The target is UDP-N-acetylglucosamine transferase subunit ALG13 from Cryptococcus neoformans.

Target sequence: MAHPFTLLVTVGSTLFPSLTSHVLLPTFLSLLQSLGVQRLVVQYGRAELKLQDDVKQTLNIDSQGDGIGVWSDNDGDRVRDEKQNGMVVEVMRFTNDFEGLVGKSDAVISHAGSGSILTVLRRAPPIPLLVVPNRSLMDDHQSELADALYKDGYVMVASVEDLEEKVQPFLKIWPSQAKLFPETRKEVFREVVDDLMGYD

Starting minibinder sequence: SKKVREAFMRDVKKEFQKIFDPNLTPIDNLKRLVITDRFQNVLNKHAEKLGPAKAAAIQDLADEVKDSGDGKMEDDDFETQIAMIAILLK

Structure prediction before any mutation:
Amino acid sequence: MAHPFTLLVTVGSTLFPSLTSHVLLPTFLSLLQSLGVQRLVVQYGRAELKLQDDVKQTLNIDSQGDGIGVWSDNDGDRVRDEKQNGMVVEVMRFTNDFEGLVGKSDAVISHAGSGSILTVLRRAPPIPLLVVPNRSLMDDHQSELADALYKDGYVMVASVEDLEEKVQPFLKIWPSQAKLFPETRKEVFREVVDDLMGYD
Amino acid sequence: SKKVREAFMRDVKKEFQKIFDPNLTPIDNLKRLVITDRFQNVLNKHAEKLGPAKAAAIQDLADEVKDSGDGKMEDDDFETQIAMIAILLK
């Protein structure tokens, strides 16, 4: 039985409207659908969602800021009877079960919060992670962690502006290239312990 | 830089060896270390040279262990955060 390929975009409890509004642009939704994403979940945190009218109508966002709908390209040239079922798009401001939300996902795009990164990287089986630091916060230590993990091969890193370029390699190539943090973390931990014990 | 990392780890090593209990696992010994005032003093001593990202990551781990009590933070979560800090310190 096949589960729908699910992409999670998450920003924790932060203000990151540039990321969440970008991934909900019609052109980006169409790109995700073309790449085989069947379910998009956007957990958008404290910011208001800035949506174009057709996306806003599709999602029917309630008073709590939650919404769900089915996105399909409006293309007069397409054969409507053969159309895909569309992509399920779900938005939510917060979740009380972030670990469960990650566990239902096949790939994650996340802000650079260390708690969110930790939750994804520790999953077994591993889930691919692309980290988007929020440069508008002027928070260099979030960028530094993401860059260190990228350098060691655990995550991809992108800016919001780079997402169109990065999302295809992220979904199609990165899952086979990523170093698997659950497999290597014990070795890294042992190296720390050996150093503290005075063993080389 | 490598020298900053080495100086920090040298001081951490001294404090680790002072508290080390051979009847406890390495994980439990490290959890005991990071909640001590002596470890906090080491972190405070090196924080400026380490920089805000590294200092905050280490402080956040110590705070999480303190808030959860030694036995409440899961070993896999602790190992994972230590590994992330080690990668960040490189």
């Amino acid at each position: 039985m096949a589960h729908p390929f699910t992409l999670l975009v998450t920003v924790g409890s932060t203000l990151f409207p540039s990321l969440t509004s970008h991934v909900l642009l019609p052109t980006f939704l169409s790109l995700l659908q073309s790449l085989g994403v069947q379910r998009l979940v956007v957990q958008y945190g404290r910011a208001e969602l800035k949506l174009q009218d057709d996306v806003k109508q599709t999602l029917n966002i309630d008073s709590q800021g939650d919404g769900i709908g089915v996105w399909s390209d409006n293309d007069g040239d397409r054969v409507r009877d053969e159309k895909q079922n569309g992509m399920v798009v779900e938005v939510m401001r917060f979740t009380n079960d972030f670990e469960g939300l990650v566990g239902k996902s096949d790939a994650v795009i996340s802000h650079a919060g260390s708690g969110s990164i930790l939750t994804v990287l520790r999953r077994a089986p591993p889930i691919p992670l692309l980290v988007v630091p929020n440069r508008s916060l002027m928070d260099d230590h979030q960028s530094e962690l993401a860059d260190a993990l990228y350098k060691d091969g655990y995550v991809m890193v992108a800016s919001v502006e780079d997402l169109e370029e990065k999302v295809q390699p992220f979904l199609k190539i990165w899952p086979s290239q990523a170093k698997l943090f659950p497999e290597t973390r014990k070795e890294v931990f042992r190296e720390v312990v050996d150093d503290l014990m005075g063993y080389d | 830089s490598k020298k900053v990392r080495e100086a920090f780890m040298r001081d951490v090593k001294k404090e680790f060896q002072k508290i080390f209990d051979p009847n406890l696992t390495p994980i439990d010994n490290l959890k005991r270390l990071v909640i001590t005032d002596r470890f906090q003093n080491v972190l405070n001593k090196h924080a400026e040279k380490l920089g805000p990202a590294k200092a905050a990551a280490i402080q956040d781990l110590a705070d999480e262990v303190k808030d959860s009590g030694d036995g409440k933070m899961e070993d896999d979560d602790f190992e994972t955060q230590i590994a992330m800090i080690a990668i960040l310190l490189k």

All structures here were computed rather than measured, so every effect on binding is a prediction.

## Round 1: Q81L/L88H

The double mutation Q81L/L88H, in binder helix 5, was predicted to diminish binding greatly and was discarded. Q81 had rested against target L118, and L88 against target E144 and L145. The mutant could not be placed reliably on the target, leaving its contacts unknown. A polar histidine may have suited the surface around target L145 poorly, but neither mutation was tested alone.

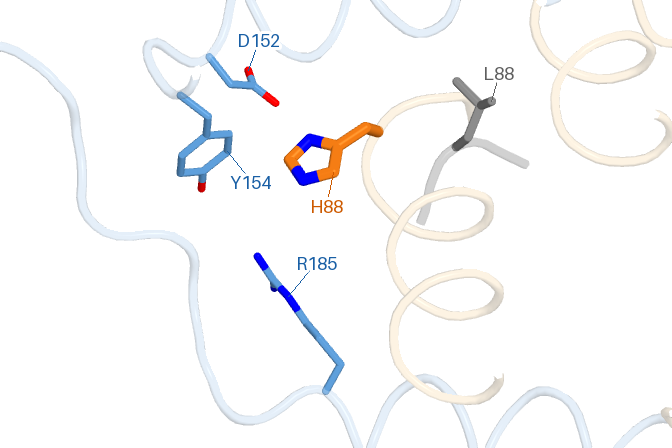
L88H near target D152, Y154 and R185 (blue), with the old binder laid onto the new pose, the old side chain gray and the new one orange. Each close-up shows one of several predicted models, with close polar atoms joined by dashes; a bond that most other predictions lack is treated as absent in the text.

## Round 2: A53E/M84W

With A53E/M84W, in helices 4 and 5, the modelled interaction got slightly weaker. Binder position 53 traded packing against target H141 and E144 for hydrogen bonds to target S114 and Q142. At position 84, tryptophan kept target L118 and reached S114, I117, L121 and L149, but lost L145 and F181. Farther away, binder M9, V12 and L30 lost touch with target L196. The bulky ring may have shifted the binder, though the glutamate could also have contributed. The starting design was retained.

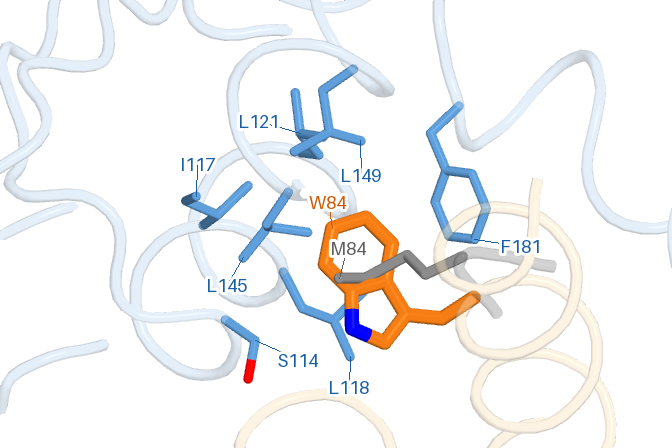
M84W among target S114, I117, L118, L121, L145, L149 and F181.

## Round 3: F20K

F20K, in the loop after binder helix 1, was predicted to be harmless but offered no gain, and was not kept. Lysine lay against target M197 as phenylalanine had, suggesting that its long carbon chain could stand in for the ring.

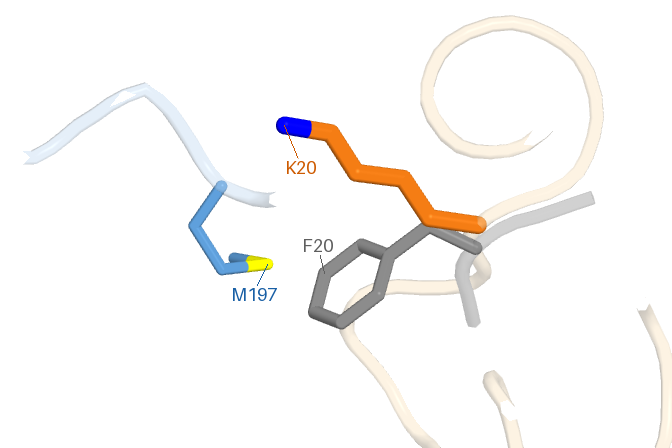
F20K beside target M197.

## Round 4: E79Q

Predicted binding stayed about the same after E79Q in helix 5. The binder's glutamate had formed salt bridges with target R185 and K186 while touching F189. Neutral glutamine gave up the bridges but packed against target K186 and F189, so the charge appeared dispensable. The starting sequence remained the best design so far.

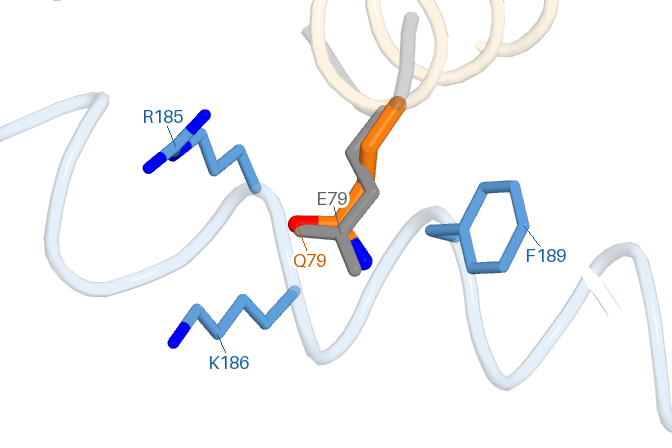
E79Q with target R185, K186 and F189.

## Round 5: A56K

A56K, in helix 4, was predicted to be slightly helpful. Alanine had made no consistent contact with the target, whereas the longer lysine just grazed target H141. The added reach, or a positive charge near an acidic stretch of the target, may have helped, although so faint a contact explained little. A56K was carried forward.

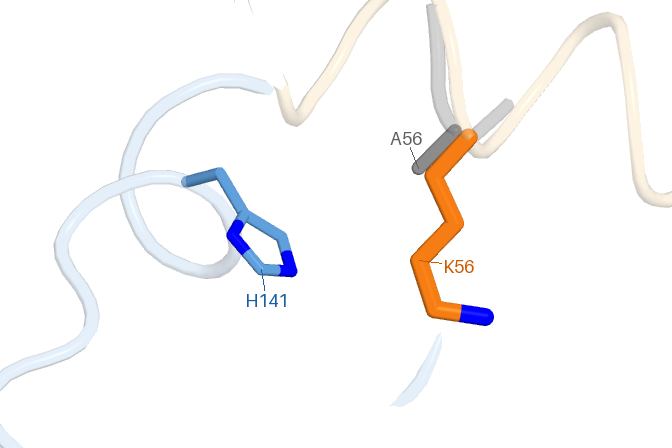
A56K beside target H141.

## Round 6: Q17F/F20H

Adding Q17F/F20H, in helix 1 and the following loop, left the modelled interaction about as strong as before. Binder Q17 had hydrogen-bonded to the backbone of target L196. Phenylalanine, whose side chain cannot make that bond, leaned on target M197 instead, and binder H20 preserved the loop's contact with the same methionine. New packing may have offset the lost bond. Neither mutation was kept.

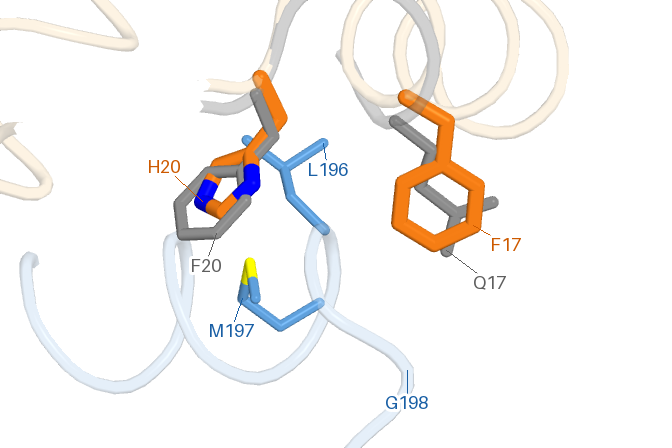
Q17F/F20H alongside target L196, M197 and G198.

## Round 7: Q17M/A53Q

Q17M/A53Q, in helices 1 and 4, was predicted to diminish binding slightly and was dropped. Binder M17 only brushed target L196, without the former backbone hydrogen bond. Binder Q53 kept alanine's packing and added a hydrogen bond to the backbone of target H141, while other polar contacts appeared along helix 4. However, binder V12, P26 and L30 lost contact with target L196, V193 and F189, respectively. These hydrophobic losses may have outweighed the polar gains.

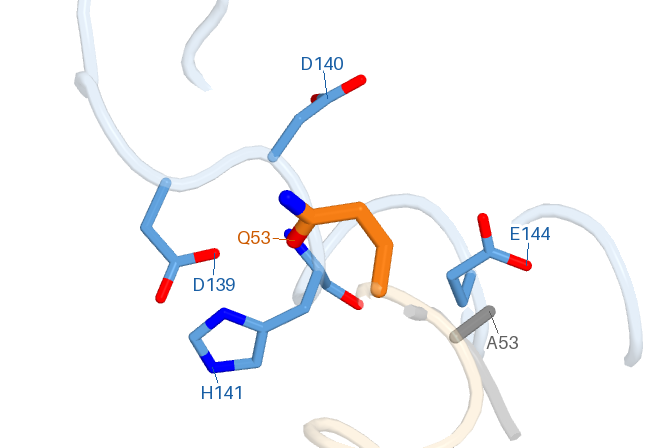
A53Q near target D139, D140, H141 and E144, with the old binder laid onto the new pose.

## Round 8: Q81V

The modelled interaction got stronger with Q81V in helix 5. In the best design so far, glutamine had only skimmed target L118; valine settled against it. A compact nonpolar side chain probably matched that leucine better than a flexible amide. Binder D60 also gained a hydrogen bond to target H141, and binder L61 met target L145, although binder V12 and Q17 lost contacts with target L196.

Q81V joined A56K. Its result suggested that hydrophobicity at position 81 had not itself been the problem in round 1, leaving leucine's size or L88H as possible causes.

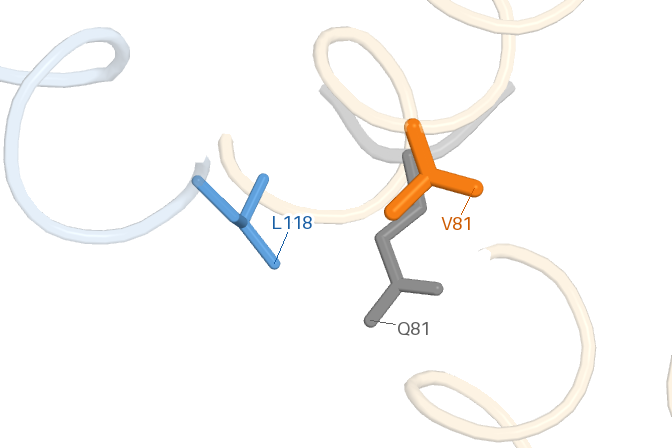
Q81V beside target L118.

## Round 9: I82L

I82L, at the next position in helix 5, made no appreciable difference to predicted binding. Isoleucine had touched target F189 and V192, while leucine held only F189. Small changes elsewhere may have balanced out: binder M84 gained target L145, for example, as binder F78 lost target F189. Isoleucine stayed.

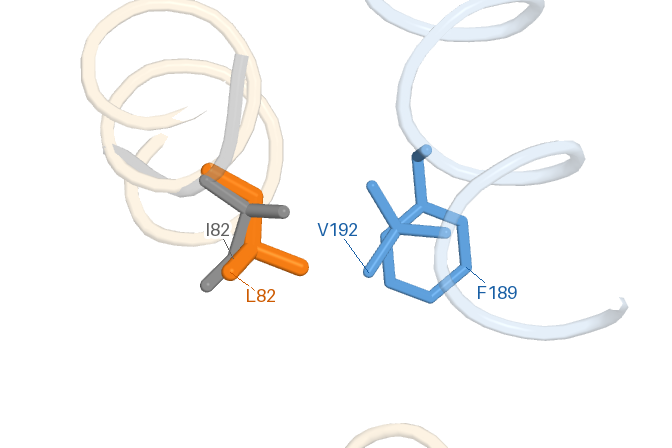
I82L with target F189 and V192.

## Round 10: A53R

In helix 4, A53R was predicted to be neither helpful nor harmful, and was not adopted. Arginine retained alanine's packing against target H141 and E144, adding salt bridges to target D140 and E144 and hydrogen bonds to S143 and the D140 backbone. The cost of stripping water from charged groups and immobilizing a long side chain may have cancelled these gains.

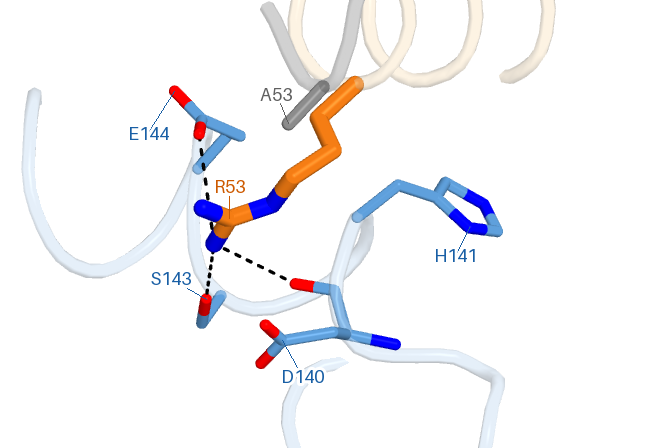
A53R among target D140, H141, S143 and E144.

## Round 11: A57Q

The strength of the modelled interaction was essentially unchanged by A57Q, a turn farther along helix 4. Alanine had scarcely reached target H141 and E144. Glutamine packed against both and against target L145, whose backbone it also hydrogen-bonded. Meanwhile, binder D76 and M84 lost packing with target R185 and F181, respectively, so gains on one helix may have been paid for on another. The mutation was set aside.

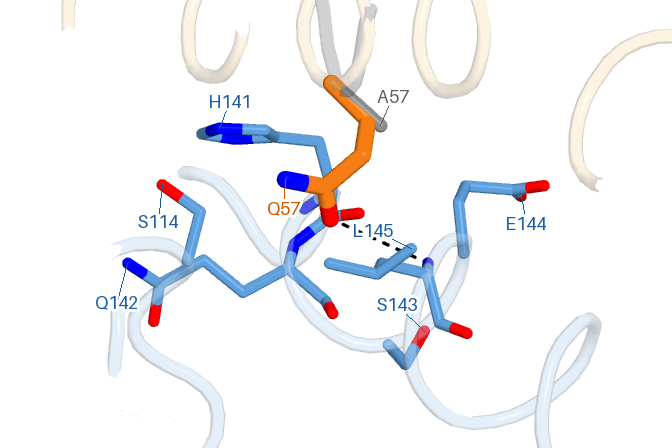
A57Q near target S114 and the stretch from H141 to L145.

## Round 12: D77S/A86L

D77S/A86L, both in helix 5, was predicted to boost binding. At binder position 77, serine replaced aspartate's salt bridge and packing against target R122 with a hydrogen bond. At position 86, alanine had made only glancing contact with target V188, whereas leucine sat against target V192. Binder P26 and L30 also regained target V193 and F189, respectively.

Fuller coverage of this hydrophobic target helix was a plausible explanation, but the contributions of the two mutations could not be separated. Both entered the best design so far, alongside A56K and Q81V.

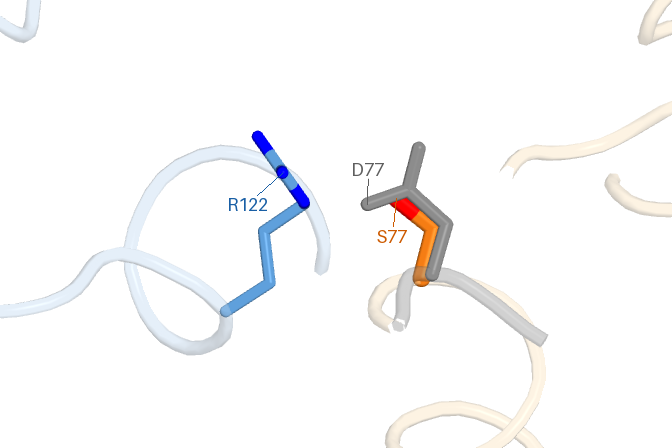
D77S beside target R122.

## Round 13: E64N/E79V

Predicted binding held steady with E64N/E79V, in helices 4 and 5. Binder N64 kept a hydrogen bond to target S114 but lost glutamate's contacts with target G115. Binder V79 still lay against target R185 and F189, without the salt bridge to K186. Binder D76 lost its salt bridges too, while binder L61 and L86 gained packing. As in round 4, charge pairing here seemed to add little. The pair was not kept.

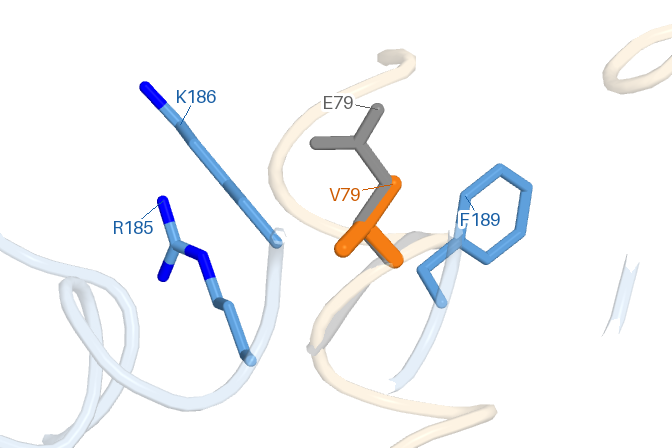
E79V with target R185, K186 and F189.

## Round 14: A53R

A53R, now tried in the design carrying D77S/A86L, was again predicted to be harmless without being helpful. Arginine kept alanine's contacts with target H141 and E144, reached D140 and formed a salt bridge with E144, while binder D76 lost its hold on target R185. Extra polar contacts again brought no net predicted benefit, and alanine stayed.

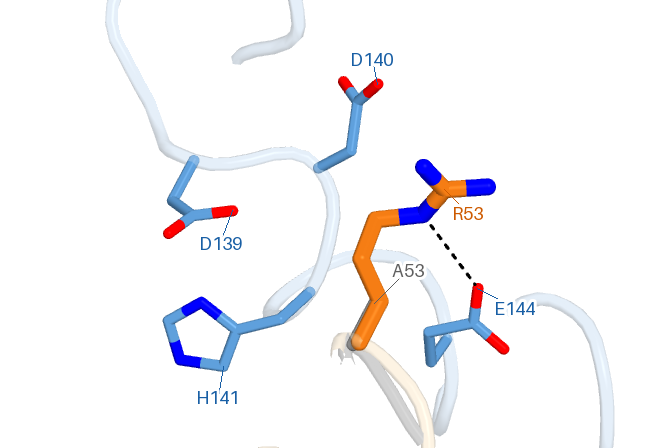
A53R near target D139, D140, H141 and E144.

## The resulting design

The best design overall carried A56K/D77S/Q81V/A86L. Its modelled interaction was far stronger than that of the starting design, and its interface was predicted with confidence.

Final sequence: SKKVREAFMRDVKKEFQKIFDPNLTPIDNLKRLVITDRFQNVLNKHAEKLGPAKAKAIQDLADEVKDSGDGKMEDDSFETVIAMILILLK

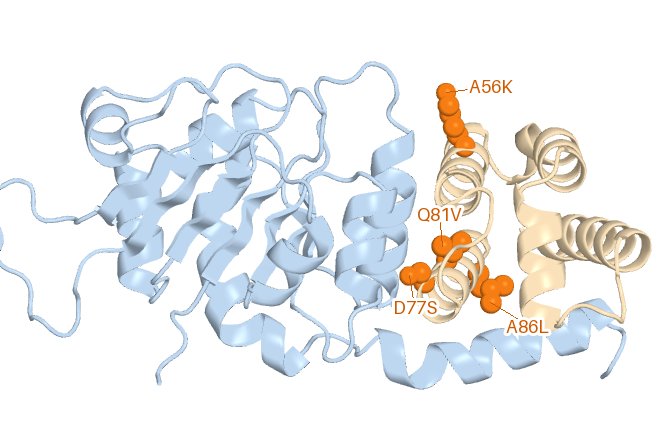
The whole final complex, with the target pale blue, the binder pale orange and the side chains that differ from the start as orange spheres.

## What the predictions favored

The predictions favored a hydrophobic face on binder helix 5. Its T80, V81 and M84 covered target L118, while its I87 and L88 extended over target L145, A148, L149 and Y154. Binder F78, I82 and L86 covered target F189 and V192, and binder F16, P26, I27 and L30 followed the same target helix out to M197. Many of these positions were never mutated, so their importance was inferred from contacts alone.

The clearest predicted gains came from compact, nonpolar valine at binder position 81 and from small, polar serine at 77 combined with leucine at 86. Lysine at 56 added a little. Position 20 did not need a ring, position 79 did not need a charge, and alanine sufficed at 53 and 57.

The predictions argued strongly against Q81L/L88H and mildly against A53E/M84W and Q17M/A53Q, both of which loosened packing on the target's last helix. Overall, they favored preserving and extending a close hydrophobic fit over collecting extra salt bridges and hydrogen bonds.